User: The target is putative glutaredoxin.1 from Candidatus Dojkabacteria: MNVRDDITKITMYSTSWCGDCVRARMFFDRFKIDYIEVDIEEQPDAEMVMRQLSGGRRSVPTIHIEYKDNAPADLLIEPDFNELAKTFLL

The starting nanobody, numbered sequentially along its chain, is: QVQLQESGGGLVQPGGSLRLSCAASGSSFSDNFYGWYRQDPGKGRELVALITSSGFKSYAGSVKGRFTISRDNAKNTVYLEMSSLKPEDTAVYYCNAITFDDDYGLEDFWGQGTQVTVSS

Co-folded model of the target and the binder:
Amino acid sequence: MNVRDDITKITMYSTSWCGDCVRARMFFDRFKIDYIEVDIEEQPDAEMVMRQLSGGRRSVPTIHIEYKDNAPADLLIEPDFNELAKTFLL
Amino acid sequence: QVQLQESGGGLVQPGGSLRLSCAASGSSFSDNFYGWYRQDPGKGRELVALITSSGFKSYAGSVKGRFTISRDNAKNTVYLEMSSLKPEDTAVYYCNAITFDDDYGLEDFWGQGTQVTVSS
């Protein structure tokens, strides 16, 4: 099964107690997908970065996906398991 | 909570076809993800195909174009249609269910496995 090999970095902006964030963590752990988690309540500049990426929203989780060869990044906002699967598997 | 029983394995010649079935019982079939894994002796299980609750399908690169996963929610059954079989496909094939529970989180359930042997 191929986790996408064109991804260079996954950053999840989250809070410590967020149900949708727990869902994303469980998905990443189950499919052994490496990611960087940034708690927006513990890192004050992180919320500003997240809002800039999302066009002003303070929605968690916000998952930023960077690709090889400087291809345009993707952003997931509050994804469910089906959206996570479509994005990260294959 | 979920019980899985595979069937349809056997001996087949290279280039042949097999259909594996996985009968699921227990809690809610339609909400679960299902997958087929395979395993050689002494190695870990390799994910071969996955089907989500919404019907999205994902395949290992080595089987893409040759294998098809499907589900029949009315019969609580998952299928793996295997064609153009190669000796490299020889393995024990396992059905897997992934359940999502508010209390227990993400859980995996496994069948007992069915042997597929591709040999001339």
């Amino acid at each position: 099964m191929n986790v996408r090999d064109d991804i260079t970095k996954i950053t999840m902006y989250s809070t410590s107690w967020c149900g949708d964030c727990v869902r994303a963590r469980m998905f990443f752990d189950r499919f052994k997908i490496d990611y960087i988690e940034v708690d927006i309540e513990e890192q004050p500049d992180a919320e500003m970065v997240m809002r800039q990426l999302s066009g002003g929203r303070r929605s968690v989780p916000t998952i930023h996906i960077e690709y090889k060869d400087n291809a345009p990044a993707d952003l997931l906002i509050e994804p469910d398991f089906n959206e996570l699967a479509k994005t990260f598997l294959l | 909570q979920v019980q899985l029983q595979e069937s349809g394995g056997g001996l087949v010649q290279p280039g042949g076809s097999l259909r594996l079935s996985c009968a699921a019982s227990g809690s809610s079939f339609s909400d679960n993800f299902y997958g087929w894994y395979r395993q050689d002796p002494g190695k870990g299980r390799e994910l071969v195909a996955l089907i989500t609750s919404s019907g999205f399908k994902s395949y290992a690169g080595s089987v893409k174009g040759r294998f098809t996963i499907s589900r029949d929610n009315a019969k609580n059954t998952v299928y793996l249609e295997m064609s153009s079989l190669k000796p490299e496909d020889t393995a024990v094939y396992y059905c897997n269910a992934i359940t999502f529970d508010d209390d227990y989180g993400l859980e995996d359930f496994w069948g007992q496995g069915t042997q597929v042997t591709v040999s001339s």

All structures and outcomes here are computed predictions, with no affinity measured.

What does Y59H do in the binder's CDR2?

Model: It is expected to leave affinity about the same, so the starting design stays. Tyrosine only grazes target L90. Histidine forms a backbone-to-backbone hydrogen bond with it, which needs no particular side chain.

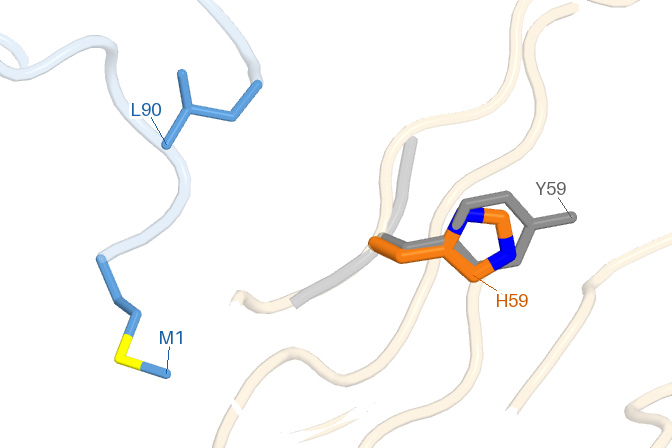
Y59H near target M1 and L90, with the old side chain gray, the new one orange and target residues blue. The close-ups each come from a single predicted structure, whose polar contacts are dashed; the discussion ignores those that don't recur across predictions.

User: And F33W in CDR1?

Model: This replacement is expected to enhance affinity, making it the current lead. Phenylalanine packs against target F81 and N82. Tryptophan also reaches F27, F31 and A85 and hydrogen-bonds to N82, so its larger ring probably fills this aromatic patch better. Binder Y104 gains contacts with target G19, D20 and R23, while binder S54 loosens from N82.

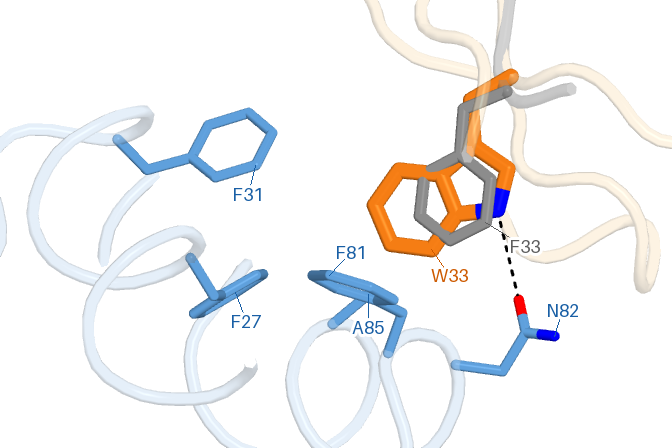
F33W with target F27, F31, F81, N82 and A85.

User: What about G105D in CDR3?

Model: No real change in affinity is expected, and the current lead stands. Both residues merely brush target M26 and F81. Nearby, binder D103 gains a backbone hydrogen bond to target R23 as binder Y104 loses its bond to D20, perhaps an even trade.

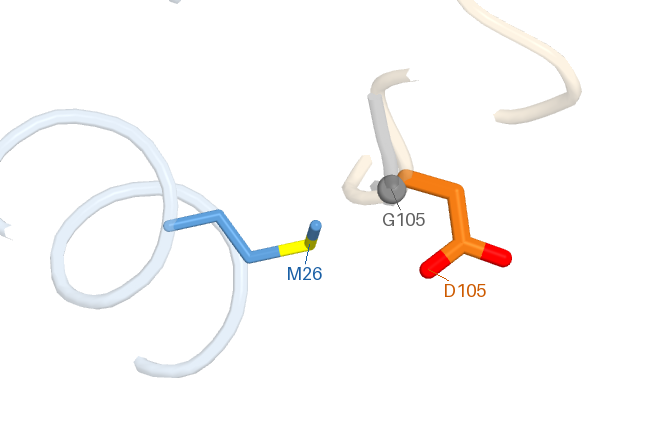
G105D beside target M26.

User: How does Y104W compare?

Model: Expected affinity stays level, so tyrosine remains. Tryptophan keeps the packing on target G19 and R23 and the hydrogen bond to D20, though it no longer packs against D20. Either ring seems adequate.

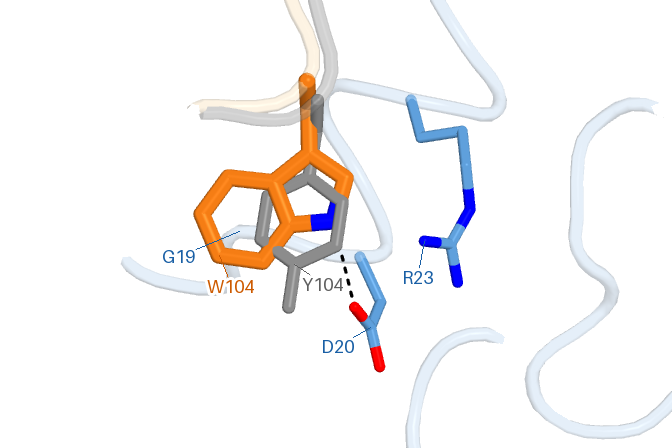
Y104W with target G19, D20 and R23.

User: What happens with N96W/Y104R/G105R, all in CDR3?

Model: The variant is expected to reduce affinity and is dropped. W96 loses asparagine's hydrogen bond to target R30, R104 retains only the G19 contact, and R105 just skims M26. A new salt bridge from binder D103 to target R23 apparently cannot compensate, though no single replacement can be blamed.

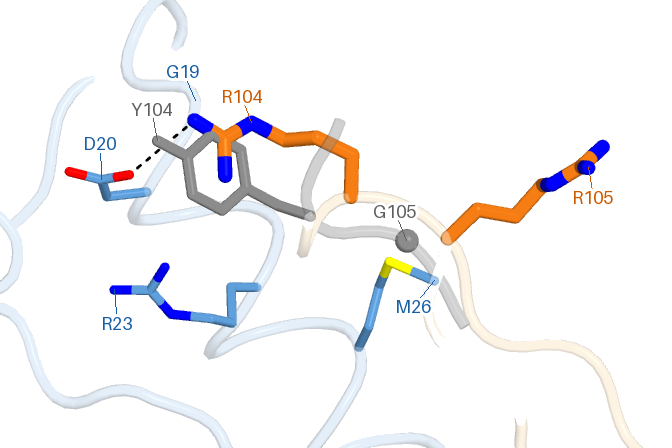
Y104R/G105R with target G19, D20, R23 and M26.

User: And F100Y, also in CDR3?

Model: It is expected to reduce affinity sharply, so phenylalanine stays. Both rings pack on target F81, but binder F56 loses target L89, and binder Y104 loses its G19 packing and D20 hydrogen bond. The hydroxyl may sit poorly in greasy surroundings, although the local contacts don't explain so large a drop.

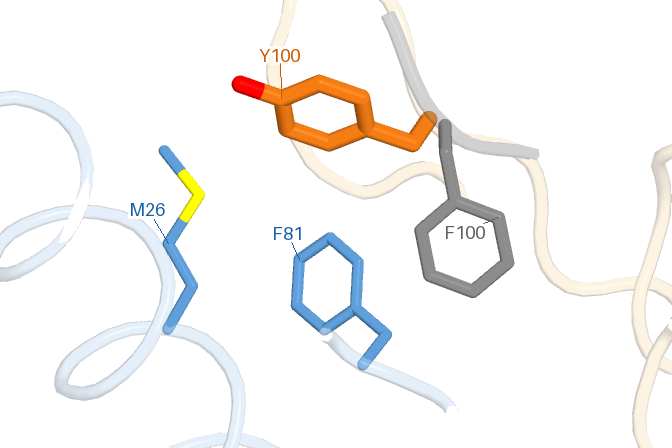
F100Y with target M26 and F81.

User: How does Y59W/L106I fare?

Model: This pair is expected to reduce affinity greatly and is discarded. In the current lead, binder Y59 grazes target N2 and L90, while CDR3's L106 rests on M26, R30 and F81. The variant has no reliable docked structure, so whether tryptophan's bulk or isoleucine's branching matters is unresolved.

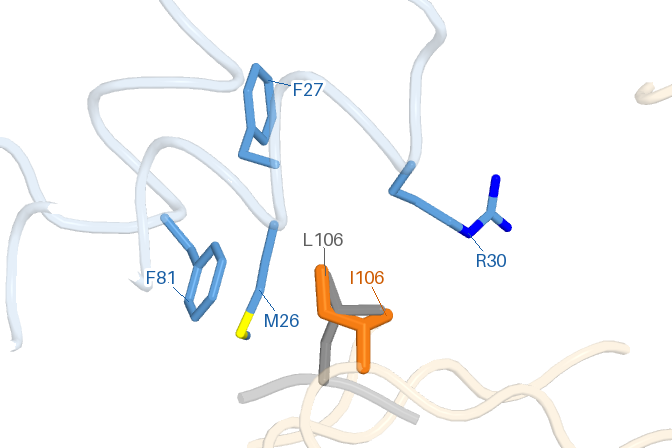
L106I with target M26, F27, R30 and F81.

User: What about S54G/D101S/L106M?

Model: Together they are expected to enhance affinity, and all three enter the current lead. Methionine covers target M26, R30 and F81 as leucine does. Binder position 54 still only brushes target N82, and 101 has no lasting contact either way. The contacts don't explain the gain.

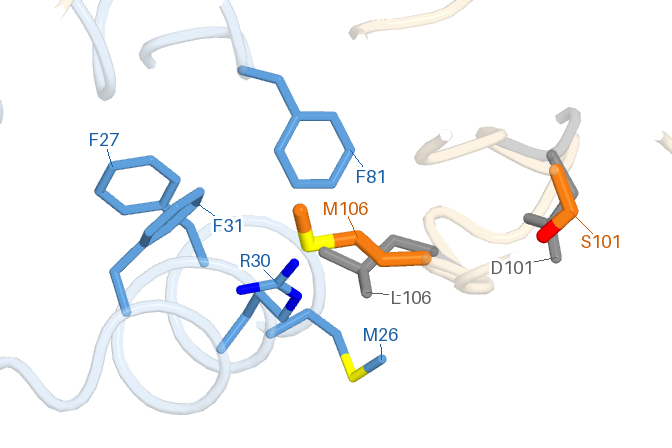
L106M/D101S with target M26, F27, R30, F31 and F81.

User: And F56I/Y104L?

Model: Exchanging these rings is expected to reduce affinity, so both stay. CDR2's F56 spans target A85, K86 and L89, whereas isoleucine reaches only K86. L104 keeps tyrosine's contacts with target G19 and R23, but binder W33 loses its hydrogen bond to N82. Thinner coverage at 56 is a plausible cause, though not isolated.

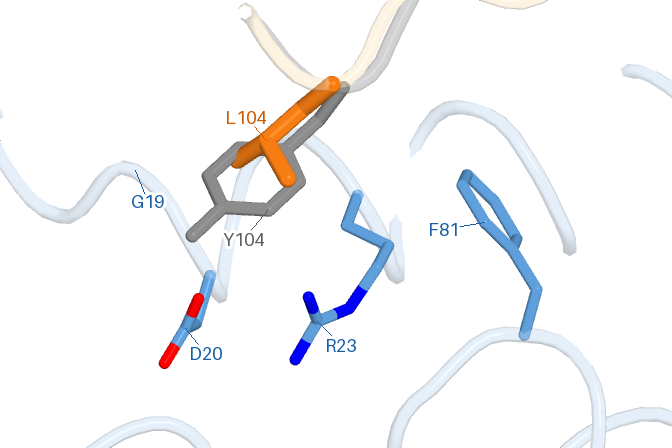
Y104L with target G19, D20, R23 and F81.

User: What does W33K do?

Model: It is expected to reduce affinity severely, and tryptophan is kept. No dependable binding arrangement emerges. A flexible, charged lysine presumably cannot replace a broad ring against target F27, F31, F81, N82 and A85.

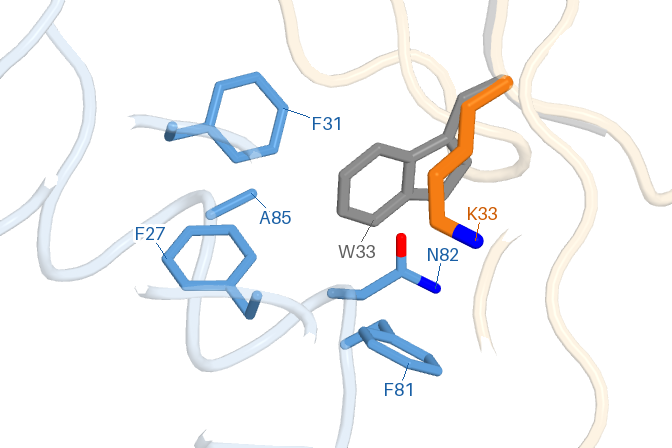
W33K laid onto the earlier design's pose, with target F27, F31, F81, N82 and A85.

User: And S58A in CDR2?

Model: Alanine here is expected to reduce affinity, so serine remains. In the current lead, serine hydrogen-bonds to target N2 and the backbone of L90. Alanine lacks the hydroxyl and only packs on target M1, suggesting that a small polar group suits the target's chain ends.

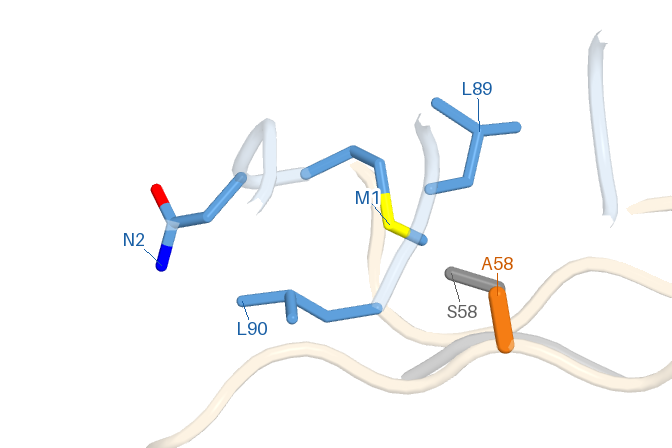
S58A with target M1, N2, L89 and L90.

User: What about S58L/M106L?

Model: The pair is expected to reduce affinity steeply and is set aside. Its placement is too uncertain to assign contacts. Leucine at binder 106 already fits target M26, R30 and F81 in earlier leads, so suspicion falls on L58, which is bulkier than serine and cannot make its side-chain hydrogen bonds.

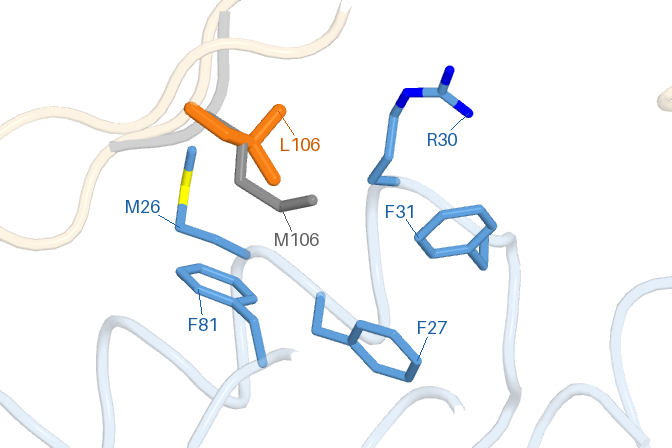
M106L with target M26, F27, R30, F31 and F81.

User: How does G54D/M106L fare?

Model: This combination is expected to enhance affinity and becomes the current lead. Where CDR2's glycine hardly meets target N82, aspartate packs against it and forms a salt bridge with K86. Leucine keeps methionine's three partners. The charge pair is the likelier contributor, though the replacements arrive together.

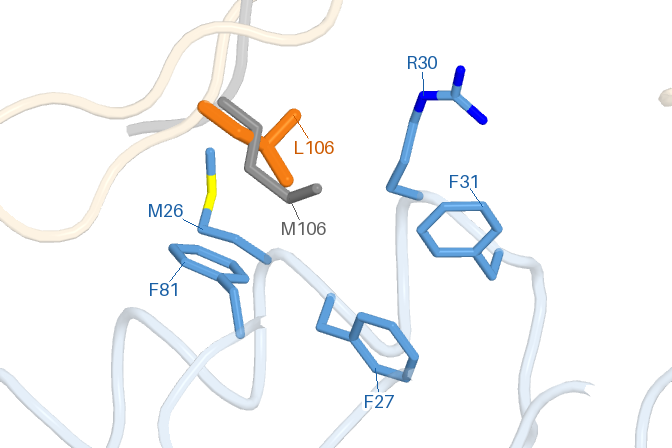
M106L with target M26, F27, R30, F31 and F81.

User: And I98A in CDR3?

Model: It is expected to reduce affinity, so isoleucine stays. Although I98 only grazes target R30 and F31, shrinking it costs binder W33 its packing on N82 and binder D108 its packing on R30. Isoleucine may brace these neighbors.

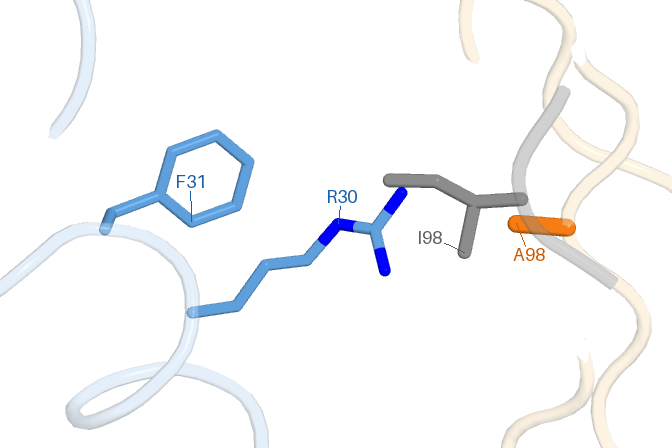
I98A with target R30 and F31.

User: What happens with Y104E/L106Y?

Model: These replacements are expected to reduce affinity, and neither is kept. Glutamate gives up tyrosine's packing on target G19, V22 and R23, with no stable salt bridge in return. Y106 keeps target M26 and R30 and hydrogen-bonds to D29, but loses F81. Lost packing at either position could be responsible.

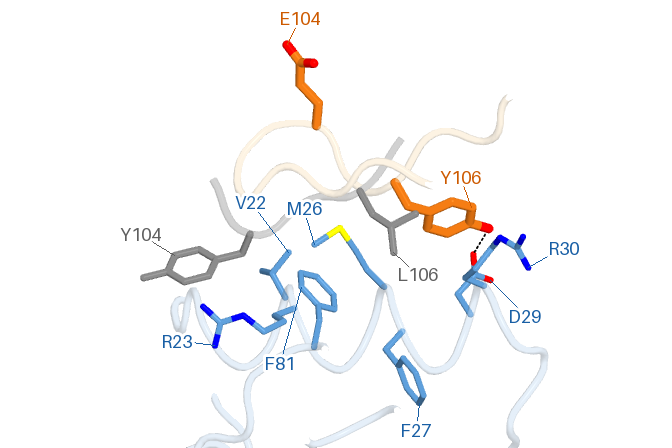
L106Y/Y104E with target V22, R23, M26, F27, D29, R30 and F81.

User: And D54W/F56Y?

Model: The variant is expected to reduce affinity drastically and is dropped. No trustworthy complex is predicted. Tryptophan cannot form aspartate's salt bridge to target K86, and tyrosine adds a hydroxyl to the ring that lies on A85, K86 and L89. Their effects cannot be separated.

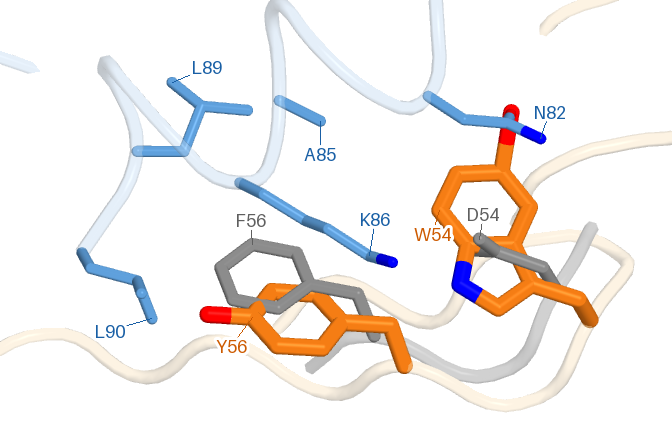
F56Y/D54W with target N82, A85, K86, L89 and L90.

User: What about D31S/D54S?

Model: Removing both charges is expected to reduce affinity, so the current lead holds. Binder position 31, in CDR1, has no persistent target contact with either residue. S54 loses the salt bridge to target K86 and only skims N82, which is the likelier cause.

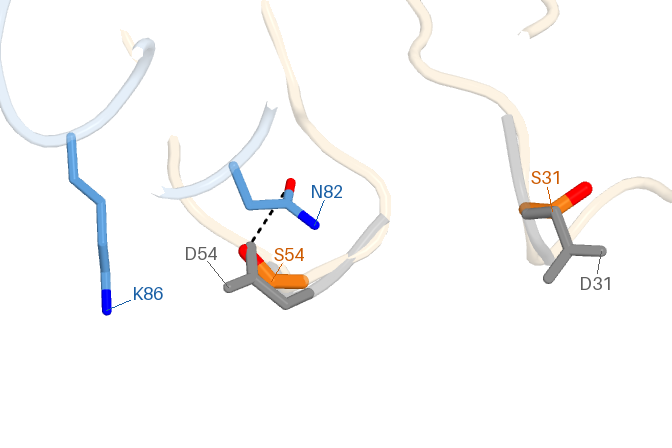
D54S/D31S with target N82 and K86.

User: Which design is best overall, and what does this target want?

Model: The best carries F33W/S54D/D101S. It has a confidently predicted interface and is expected to enhance affinity greatly over the start.

Its sequence is: QVQLQESGGGLVQPGGSLRLSCAASGSSFSDNWYGWYRQDPGKGRELVALITSDGFKSYAGSVKGRFTISRDNAKNTVYLEMSSLKPEDTAVYYCNAITFSDDYGLEDFWGQGTQVTVSS

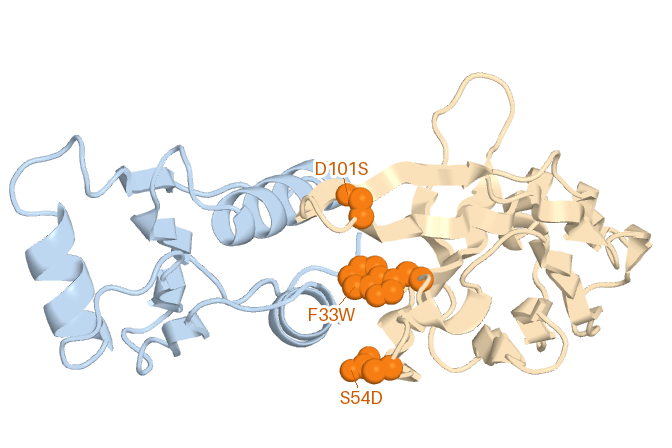
The final complex, with the target pale blue, the binder pale orange and side chains that differ from the start as orange spheres.

The predictions favor a hydrophobic center. Binder W33 covers target F27, F31, F81 and A85 and hydrogen-bonds to N82, binder F100 meets F81, and leucine or methionine at 106 lies across M26, R30 and F81. At the edges, binder F56 covers target A85, K86 and L89, and tyrosine or tryptophan at 104 rests on G19 and R23.

They also favor polar partners around that center: binder Y37, N96 and D108 for target R30, binder S53 for N82, and an aspartate at 54 for K86. Serine at binder 58 and isoleucine at 98 are worth keeping, although neither is a main contact in the final model.

The predictions argue against lysine at binder 33, tyrosine at 100, and alanine at 58 or 98. Bulky residues at 54 or 58, charges at 104, and departures from F56 or N96 also look unfavorable, but that evidence comes only from combined replacements.